# Mutations at the interface of a minibinder and a DUF4364 family protein

## Sequences and binding site

Target, a DUF4364 family protein from Eubacteriales: MLDSTYSLYKLIILYMLKKVSFPLTSTQISDLIISQKYTSYFHLQEVLHEMETSNLLTTYSKNHMTYYKITDAGLQTIEYFKNEISPEIRKEISGYLDLHSYQMRSEASTFAEYYKDGDSDYIVSCVAREGNQTLIELKLTVPTKSAAETLAENWKRKSQETYEAIMKILM

Starting design, a minibinder of 66 residues: MDKEIIEKVMSALKKFKEKAEKQGISKEAIKAMMALVVSDIVHDMSPEEAREVKKFADEQIEKLMS

Modelled complex:
Amino acid sequence: MLDSTYSLYKLIILYMLKKVSFPLTSTQISDLIISQKYTSYFHLQEVLHEMETSNLLTTYSKNHMTYYKITDAGLQTIEYFKNEISPEIRKEISGYLDLHSYQMRSEASTFAEYYKDGDSDYIVSCVAREGNQTLIELKLTVPTKSAAETLAENWKRKSQETYEAIMKILM
Amino acid sequence: MDKEIIEKVMSALKKFKEKAEKQGISKEAIKAMMALVVSDIVHDMSPEEAREVKKFADEQIEKLMS
């Protein structure tokens, strides 16, 4: 029924979003597509835009990043067309997700931002979530913009370790 | 717009509507799936031609699903 490579990419993206069950950034989606050599990166943004326009997925912005979430219509669509994706491709997607889904969830649910408080200090707001549940939220005062930038960047990589350390200290 | 393309789009939309409604698929999902089928039909066309066909198809989808 569906003959185009573009349609196949849309189904692959829906299959991926269904299996992880949480929103993903375009970078996380492109990393799968590129690792499996399915398409060039240039066309992915056009595909995602078309999928949003046709209500297969929705977007929201958080911390200057765009997240893509599958809709109920998208779920019904991939369920209807699942056999248009070959078993070999479905296995490749599942294998990739088995190896990377925890990191992808952490990346999609981990963010930090900072803002100036008064004339000299910065406040860094660090959040880690798992699904819709916030695991930890920290607000830290630092004296310089450079320190705020460093802390916010390190949060992306160290949030799990920090959460565990806090739990260990306070439990 | 080419008569053959019009017939292909309308045939695809009507056939799909009948199958999808029998399976209890929601109205919004049927519309999304119809858009996917149309996008598949037009993917080889120039941007201007594809836009024209998509506009026609969007109008027909609303009529069929009204």

All structures and binding outcomes described here were predicted by computation, and none was measured.

The site comprised the target's N-terminal region (M1 to L11), a patch formed by E50, S54 and L56, and a helical stretch from D72 to F81. In the starting binder, F16 in helix 1 and I25 in the following loop rested on target Y80, while S26 hydrogen-bonded to target Q76. Helix 2 laid A29, A32, M33 and L36 across the site. Farther along it, S39 hydrogen-bonded to target K10 and E50, and D40 to target D3, S4 and S7. Binder H43 lay against target S4, and K54 in helix 3 formed a salt bridge with target E50.

Each candidate was made from, and compared with, the best design up to that point, called the parent. All mutations were in the binder.

## The first loop and the middle of helix 2

The first candidate, I25A/L36M, was expected to hurt binding and was not kept. In the loop, alanine gave up the packing of I25 on target Y80 and only grazed target Q76. In helix 2, L36 had touched target L2, S7, K10 and F81, whereas methionine lay against K10, L11 and L56. Binder F16 gained contact with target F81. Reduced cover of the tyrosine ring may have contributed, but the effects of the two mutations could not be separated.

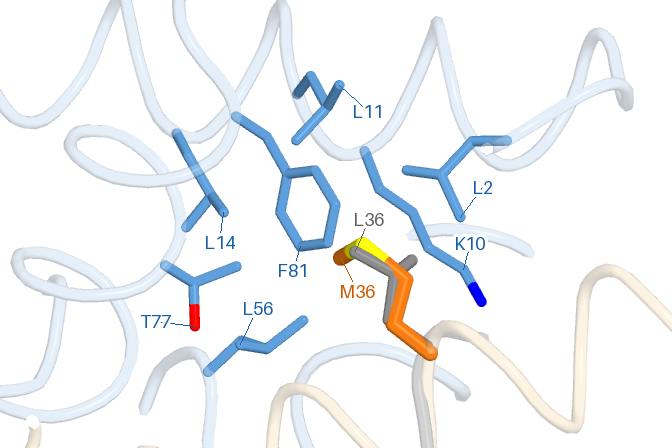
L36M is shown near target L2, K10, L11, L56 and F81, with the old side chain in gray, the new one in orange and target residues in blue. In every panel, a dashed line is a polar contact in that particular model; some don't hold up in repeat predictions, and the text doesn't count them.

I25F was expected to help, and this candidate became the parent. Where isoleucine had reached only target Y80, phenylalanine spread over Q76, E79 and Y80. A broad aromatic ring can cover both a tyrosine and the aliphatic parts of neighboring polar side chains, which probably explained the gain. Binder F16 also picked up target F81, although L36 drew away from target S7, K10 and F81.

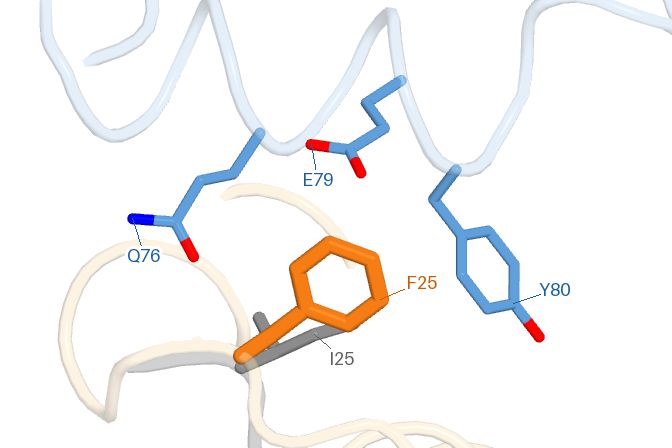
I25F is shown with target Q76, E79 and Y80.

## The polar patch at target K10, E50 and S54, and helix 3

For A35Q/S39H, both in helix 2, little change in binding was expected. A35 had scarcely reached target S54, and glutamine both packed against it and formed a hydrogen bond. At position 39, the serine's hydrogen bond to target E50 gave way to one from histidine to target K10, and binder D40 gained packing on target S7. Exposed hydrogen bonds compete with water, which may be why the new ones brought no net advantage. The parent was retained.

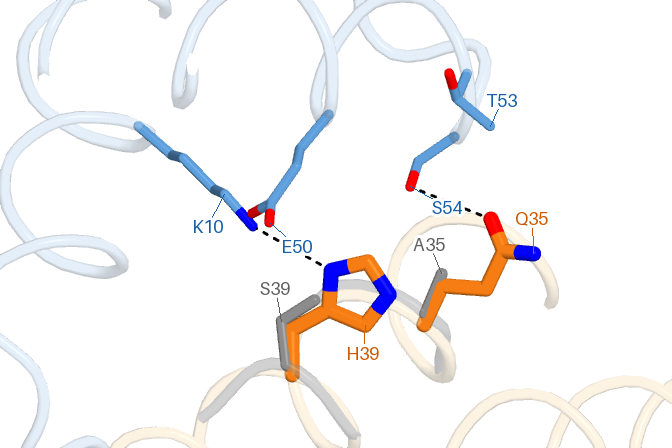
S39H and A35Q are shown with target K10, E50, T53 and S54.

S26P/S39V was expected to hurt severely and was discarded. The binder could not be placed on the target with confidence, so there were no new contacts to interpret. In the parent, loop residue S26 had bonded to target Q76 through both backbone and side chain, and S39 had bonded to target E50. Proline lacks a backbone amide hydrogen and restricts loop geometry, while valine lacks a hydroxyl and is not a favored helix residue. Either mutation, or both, could have been responsible.

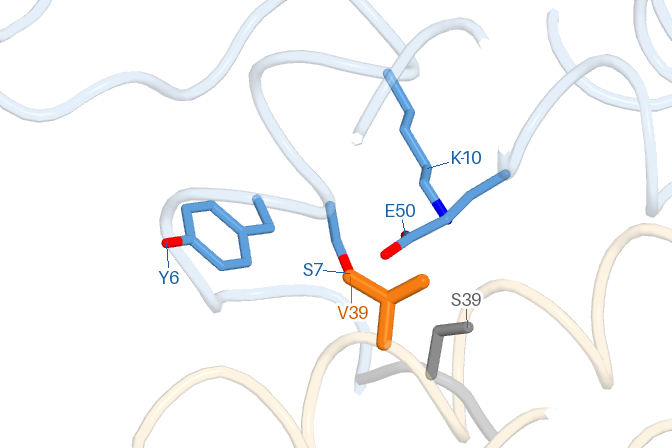
S39V is shown with target Y6, S7, K10 and E50.

The charge reversal E52K, in helix 3, was expected neither to help nor to hurt. Neither glutamate nor lysine made a persistent contact with the target, consistent with a position outside the interface. The hydrogen bond from binder S39 to target E50 disappeared at no evident cost. The I25F design remained the parent.

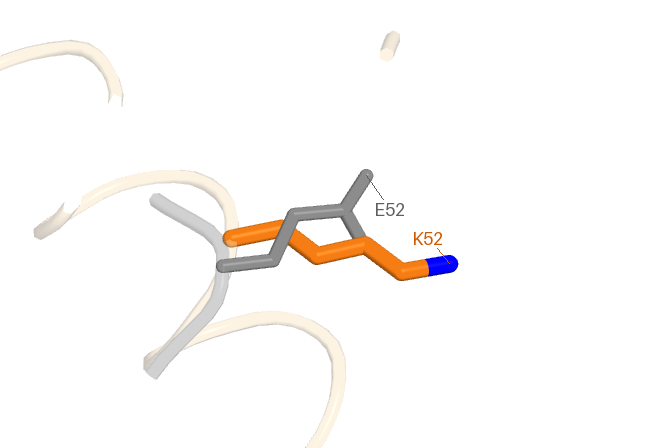
E52K is shown, with no target residue near enough to be drawn.

## The surface around target Q76, Y80 and F81

The next candidate, F16L/S26T, was expected to help. In helix 1, leucine kept the contact with target Y80 but not the one that phenylalanine had made with F81. In the loop, threonine preserved the serine's backbone and side-chain hydrogen bonds to target Q76 and added packing on that residue, plausibly through its extra methyl group. Elsewhere, binder A20 settled onto target Y80, V37 onto target F81 and D40 onto target S7. A smaller residue at position 16 may have let its neighbors approach more closely, although neither mutation was tested alone. Both were carried forward with I25F as the new parent.

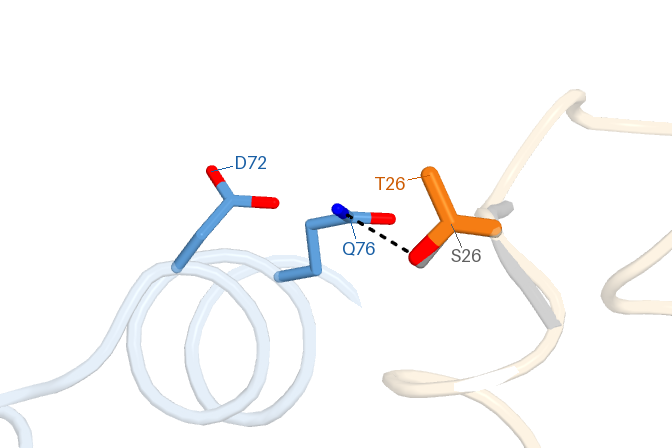
S26T is shown with target D72 and Q76.

With A29G, near the start of helix 2, binding was expected to stay about the same. The alanine had packed against target A73 and Q76, whereas glycine only brushed A73, Q76 and T77, and binder A32 lost its contact with target L56. The methyl group thus appeared dispensable, but its removal offered no benefit and alanine was kept.

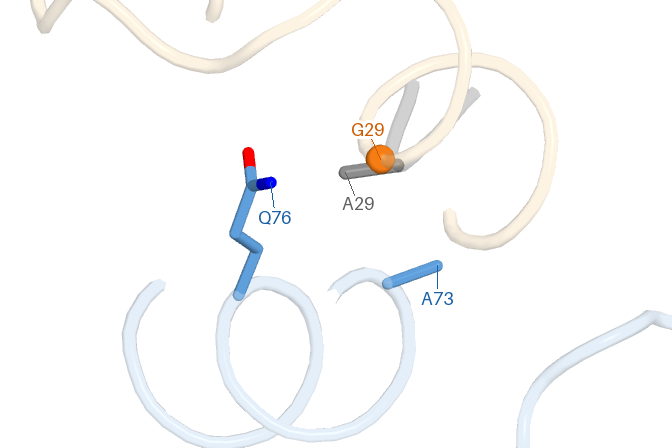
A29G is shown with target A73 and Q76.

Q23Y/V37P was expected to hurt binding greatly. Tyrosine in helix 1 packed on target Y80, which the glutamine had hardly touched, but binder L16, K19 and A20 all lost their hold on that ring. Proline did not maintain the contact of V37 with target F81, which was met instead by binder L16 and L36, and D40 gained a bond to the backbone of target S7. Proline may have distorted helix 2, or the tyrosine may have displaced its neighbors from Y80. The pair could not distinguish these explanations, and neither mutation was kept.

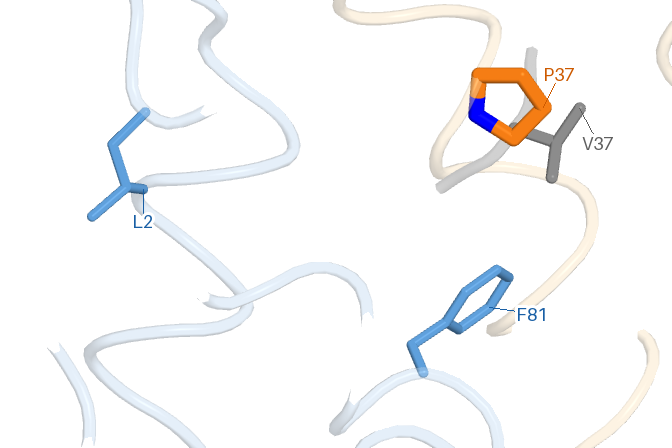
V37P is shown with target L2 and F81.

## Helices 1 and 2 and the target's N terminus

The K19N/D40I candidate was expected to hurt and was set aside. Position 19 in helix 1 packed on target Y80 as either lysine or asparagine. In helix 2, D40 had hydrogen-bonded to the backbone of target D3 and S4 and to the side chains of S4 and S7. Isoleucine retained only the packing on target L2 and S7. Binder L36 also shifted from target L2 to F81, and the salt bridge from K54 to target E50 was lost. The contacts pointed toward position 40, although this candidate did not isolate it.

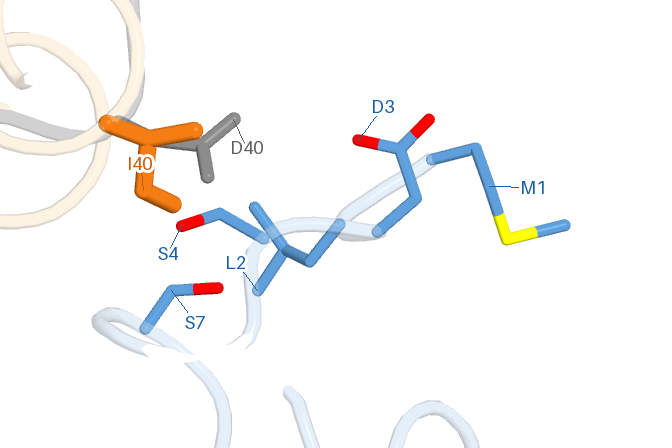
D40I is shown with target M1, L2, D3, S4 and S7.

No appreciable effect was expected from S11D. This helix 1 position had no lasting contact with the target before or after the mutation, so the added charge presumably had nothing there to act on. The parent was unchanged.

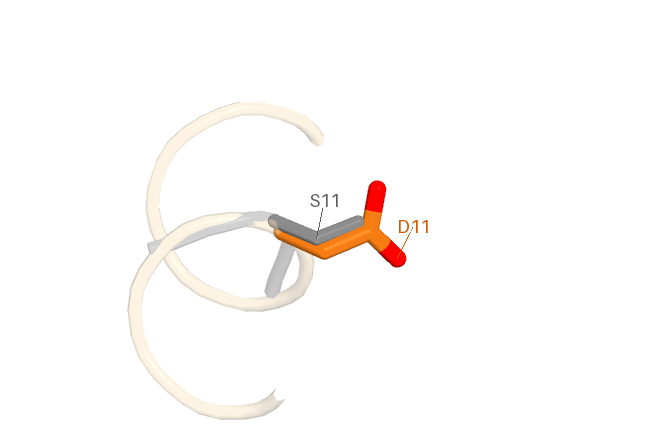
S11D is shown, with no target residue within drawing range.

E28D/M33I, in helix 2, was expected to make little difference and was not adopted. Either acidic residue at position 28 merely skirted target A73. Isoleucine at position 33 kept the methionine's packing on target T77, Y80 and F81 but no longer reached Q76. Binder L36 gained target F81 as V37 lost it, L16 left target Y80, and D40 lost its bond to the side chain of target S4. Continued hydrophobic cover of the target's aromatic pair may have made these shifts tolerable.

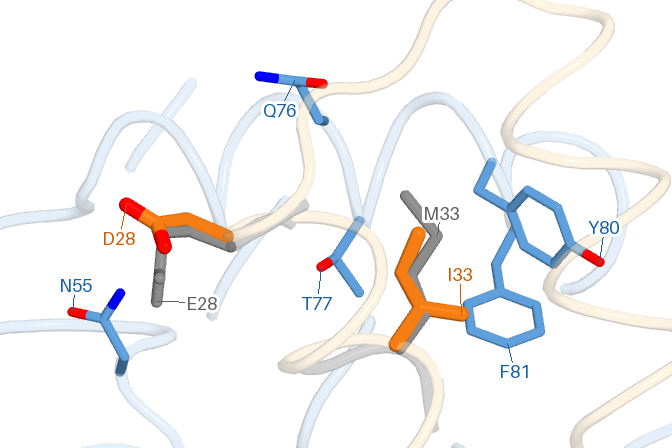
M33I and E28D are shown with target N55, Q76, T77, Y80 and F81.

A32P/D40K was expected to hurt by a wide margin, and the parent stood. Proline still touched target L56, as alanine had, but may have strained helix 2. Lysine lost all of the aspartate's hydrogen bonds and its packing on target L2, remaining against S7 and forming a salt bridge with target E84. Binder L36 gained target S7 and F81, while the links from S39 to target K10 and from K54 to target E50 were broken. A lysine side chain cannot accept hydrogen bonds as a carboxylate does, but its share of the damage could not be separated from the proline's.

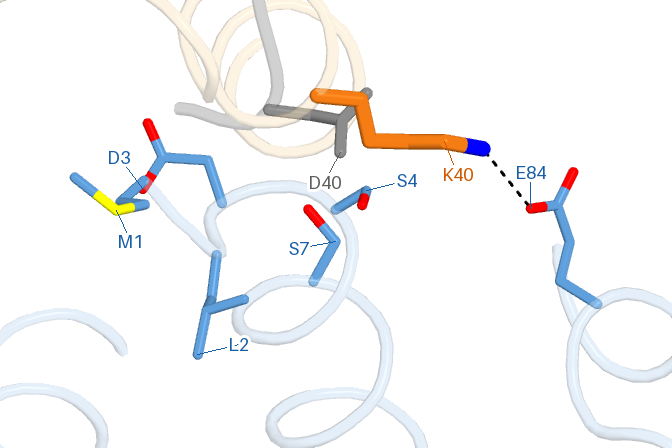
D40K is shown with target M1, L2, D3, S4, S7 and E84.

The single mutation D40M was expected to hurt. Methionine packed only on target S7 and made none of the aspartate's hydrogen bonds. Binder L36 moved from target L2 to L11 and F81, and S39 and K54 again lost their polar partners. This candidate isolated position 40 and suggested that a short carboxylate suited the backbone amides and serine hydroxyls at the start of the target's first helix, despite the like charge of target D3 nearby. D40 was retained.

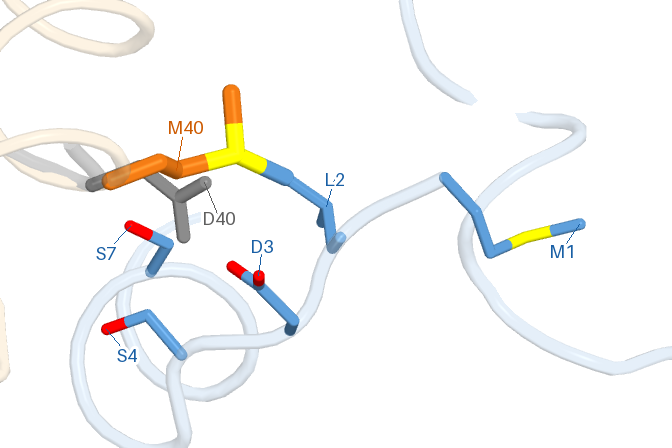
D40M is shown with target M1, L2, D3, S4 and S7.

## Along the target helix from D72 to F81

In the loop, T26N was expected to leave binding essentially as it was. Asparagine kept the backbone hydrogen bond to target Q76 and traded the threonine's side-chain bond and packing there for a hydrogen bond to target D72. One small polar residue seemed able to stand in for another while the backbone interaction persisted. Threonine stayed in the parent.

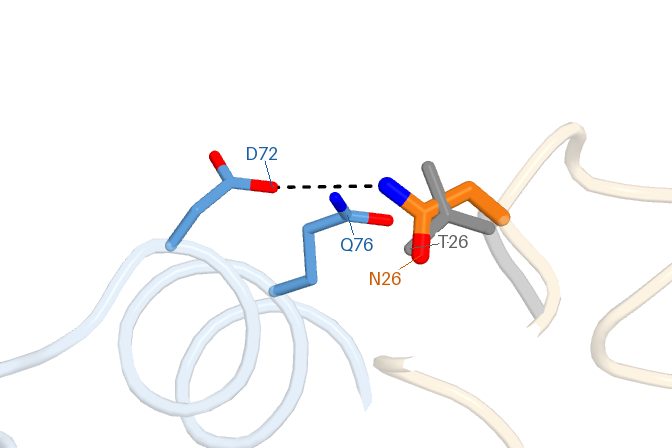
T26N is shown with target D72 and Q76.

A29V was expected to hurt severely and was rejected. Valine touched the same target residues as alanine, A73 and Q76, but the surrounding interface loosened. Binder T26 lost its backbone hydrogen bond to target Q76, F25 lost target E79, and A20 lost target Y80. Since glycine had been tolerated here, the likeliest reading was a lack of room, with the branched side chain propping the loop and helix 1 away from the target.

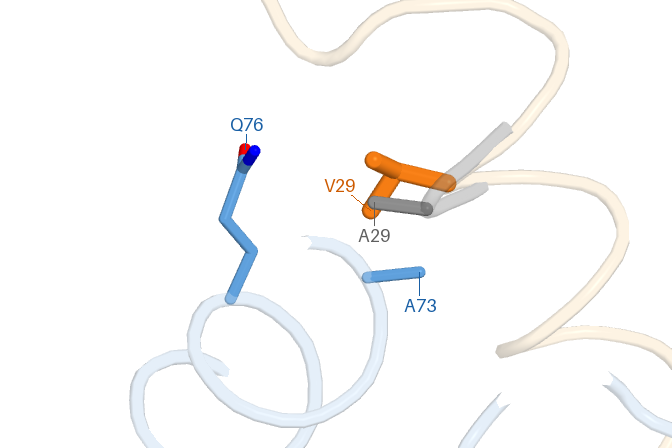
A29V is shown with target A73 and Q76.

The expected effect of V37I was neutral. Both side chains packed on target F81 from helix 2, and the additional carbon found no new partner. The mutation was not carried forward.

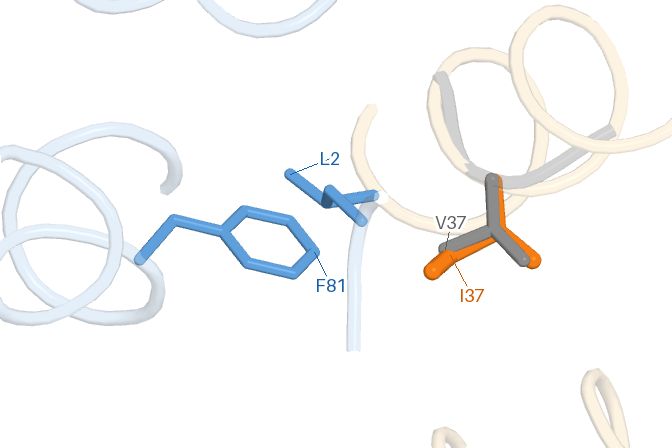
V37I is shown with target L2 and F81.

## The complete interface

The best design overall carried F16L/I25F/S26T: MDKEIIEKVMSALKKLKEKAEKQGFTKEAIKAMMALVVSDIVHDMSPEEAREVKKFADEQIEKLMS

Together, these mutations were expected to help greatly relative to the starting design, and the interface was predicted with confidence.

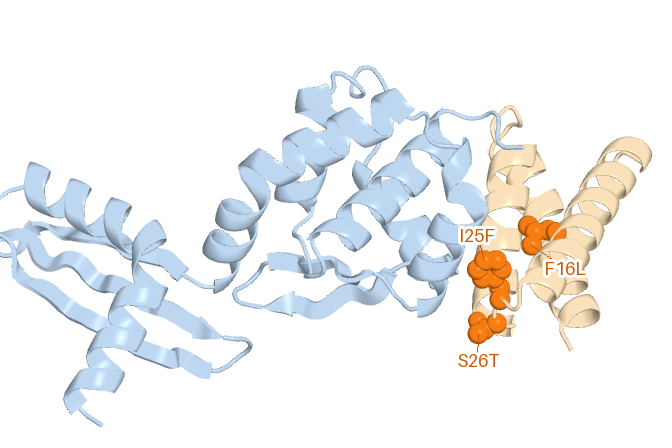
The whole final complex is shown with the target in pale blue, the binder in pale orange and the side chains changed by F16L/I25F/S26T as orange spheres.

Overall, the predictions favored a binder that covered target Y80 and F81 with nonpolar surface. Phenylalanine at position 25 spanned target Q76, E79 and Y80, supported by L16, K19 and A20 around Y80, with methionine or isoleucine at position 33 and valine or isoleucine at position 37. Beside target Q76, they favored a small polar residue at position 26 that kept its backbone hydrogen bond, and alanine or glycine at position 29. At the target's N terminus, they favored aspartate at position 40 as a hydrogen-bond acceptor. Binder A32, L36, S39, H43 and K54 completed the interface, while positions 11 and 52 lay outside it and tolerated changes of charge.

The predictions argued against added bulk at position 29 and against a hydrophobic residue at position 40. On the weaker evidence of paired mutations, they also disfavored alanine at position 25, lysine at position 40, and proline at position 26 or within helix 2.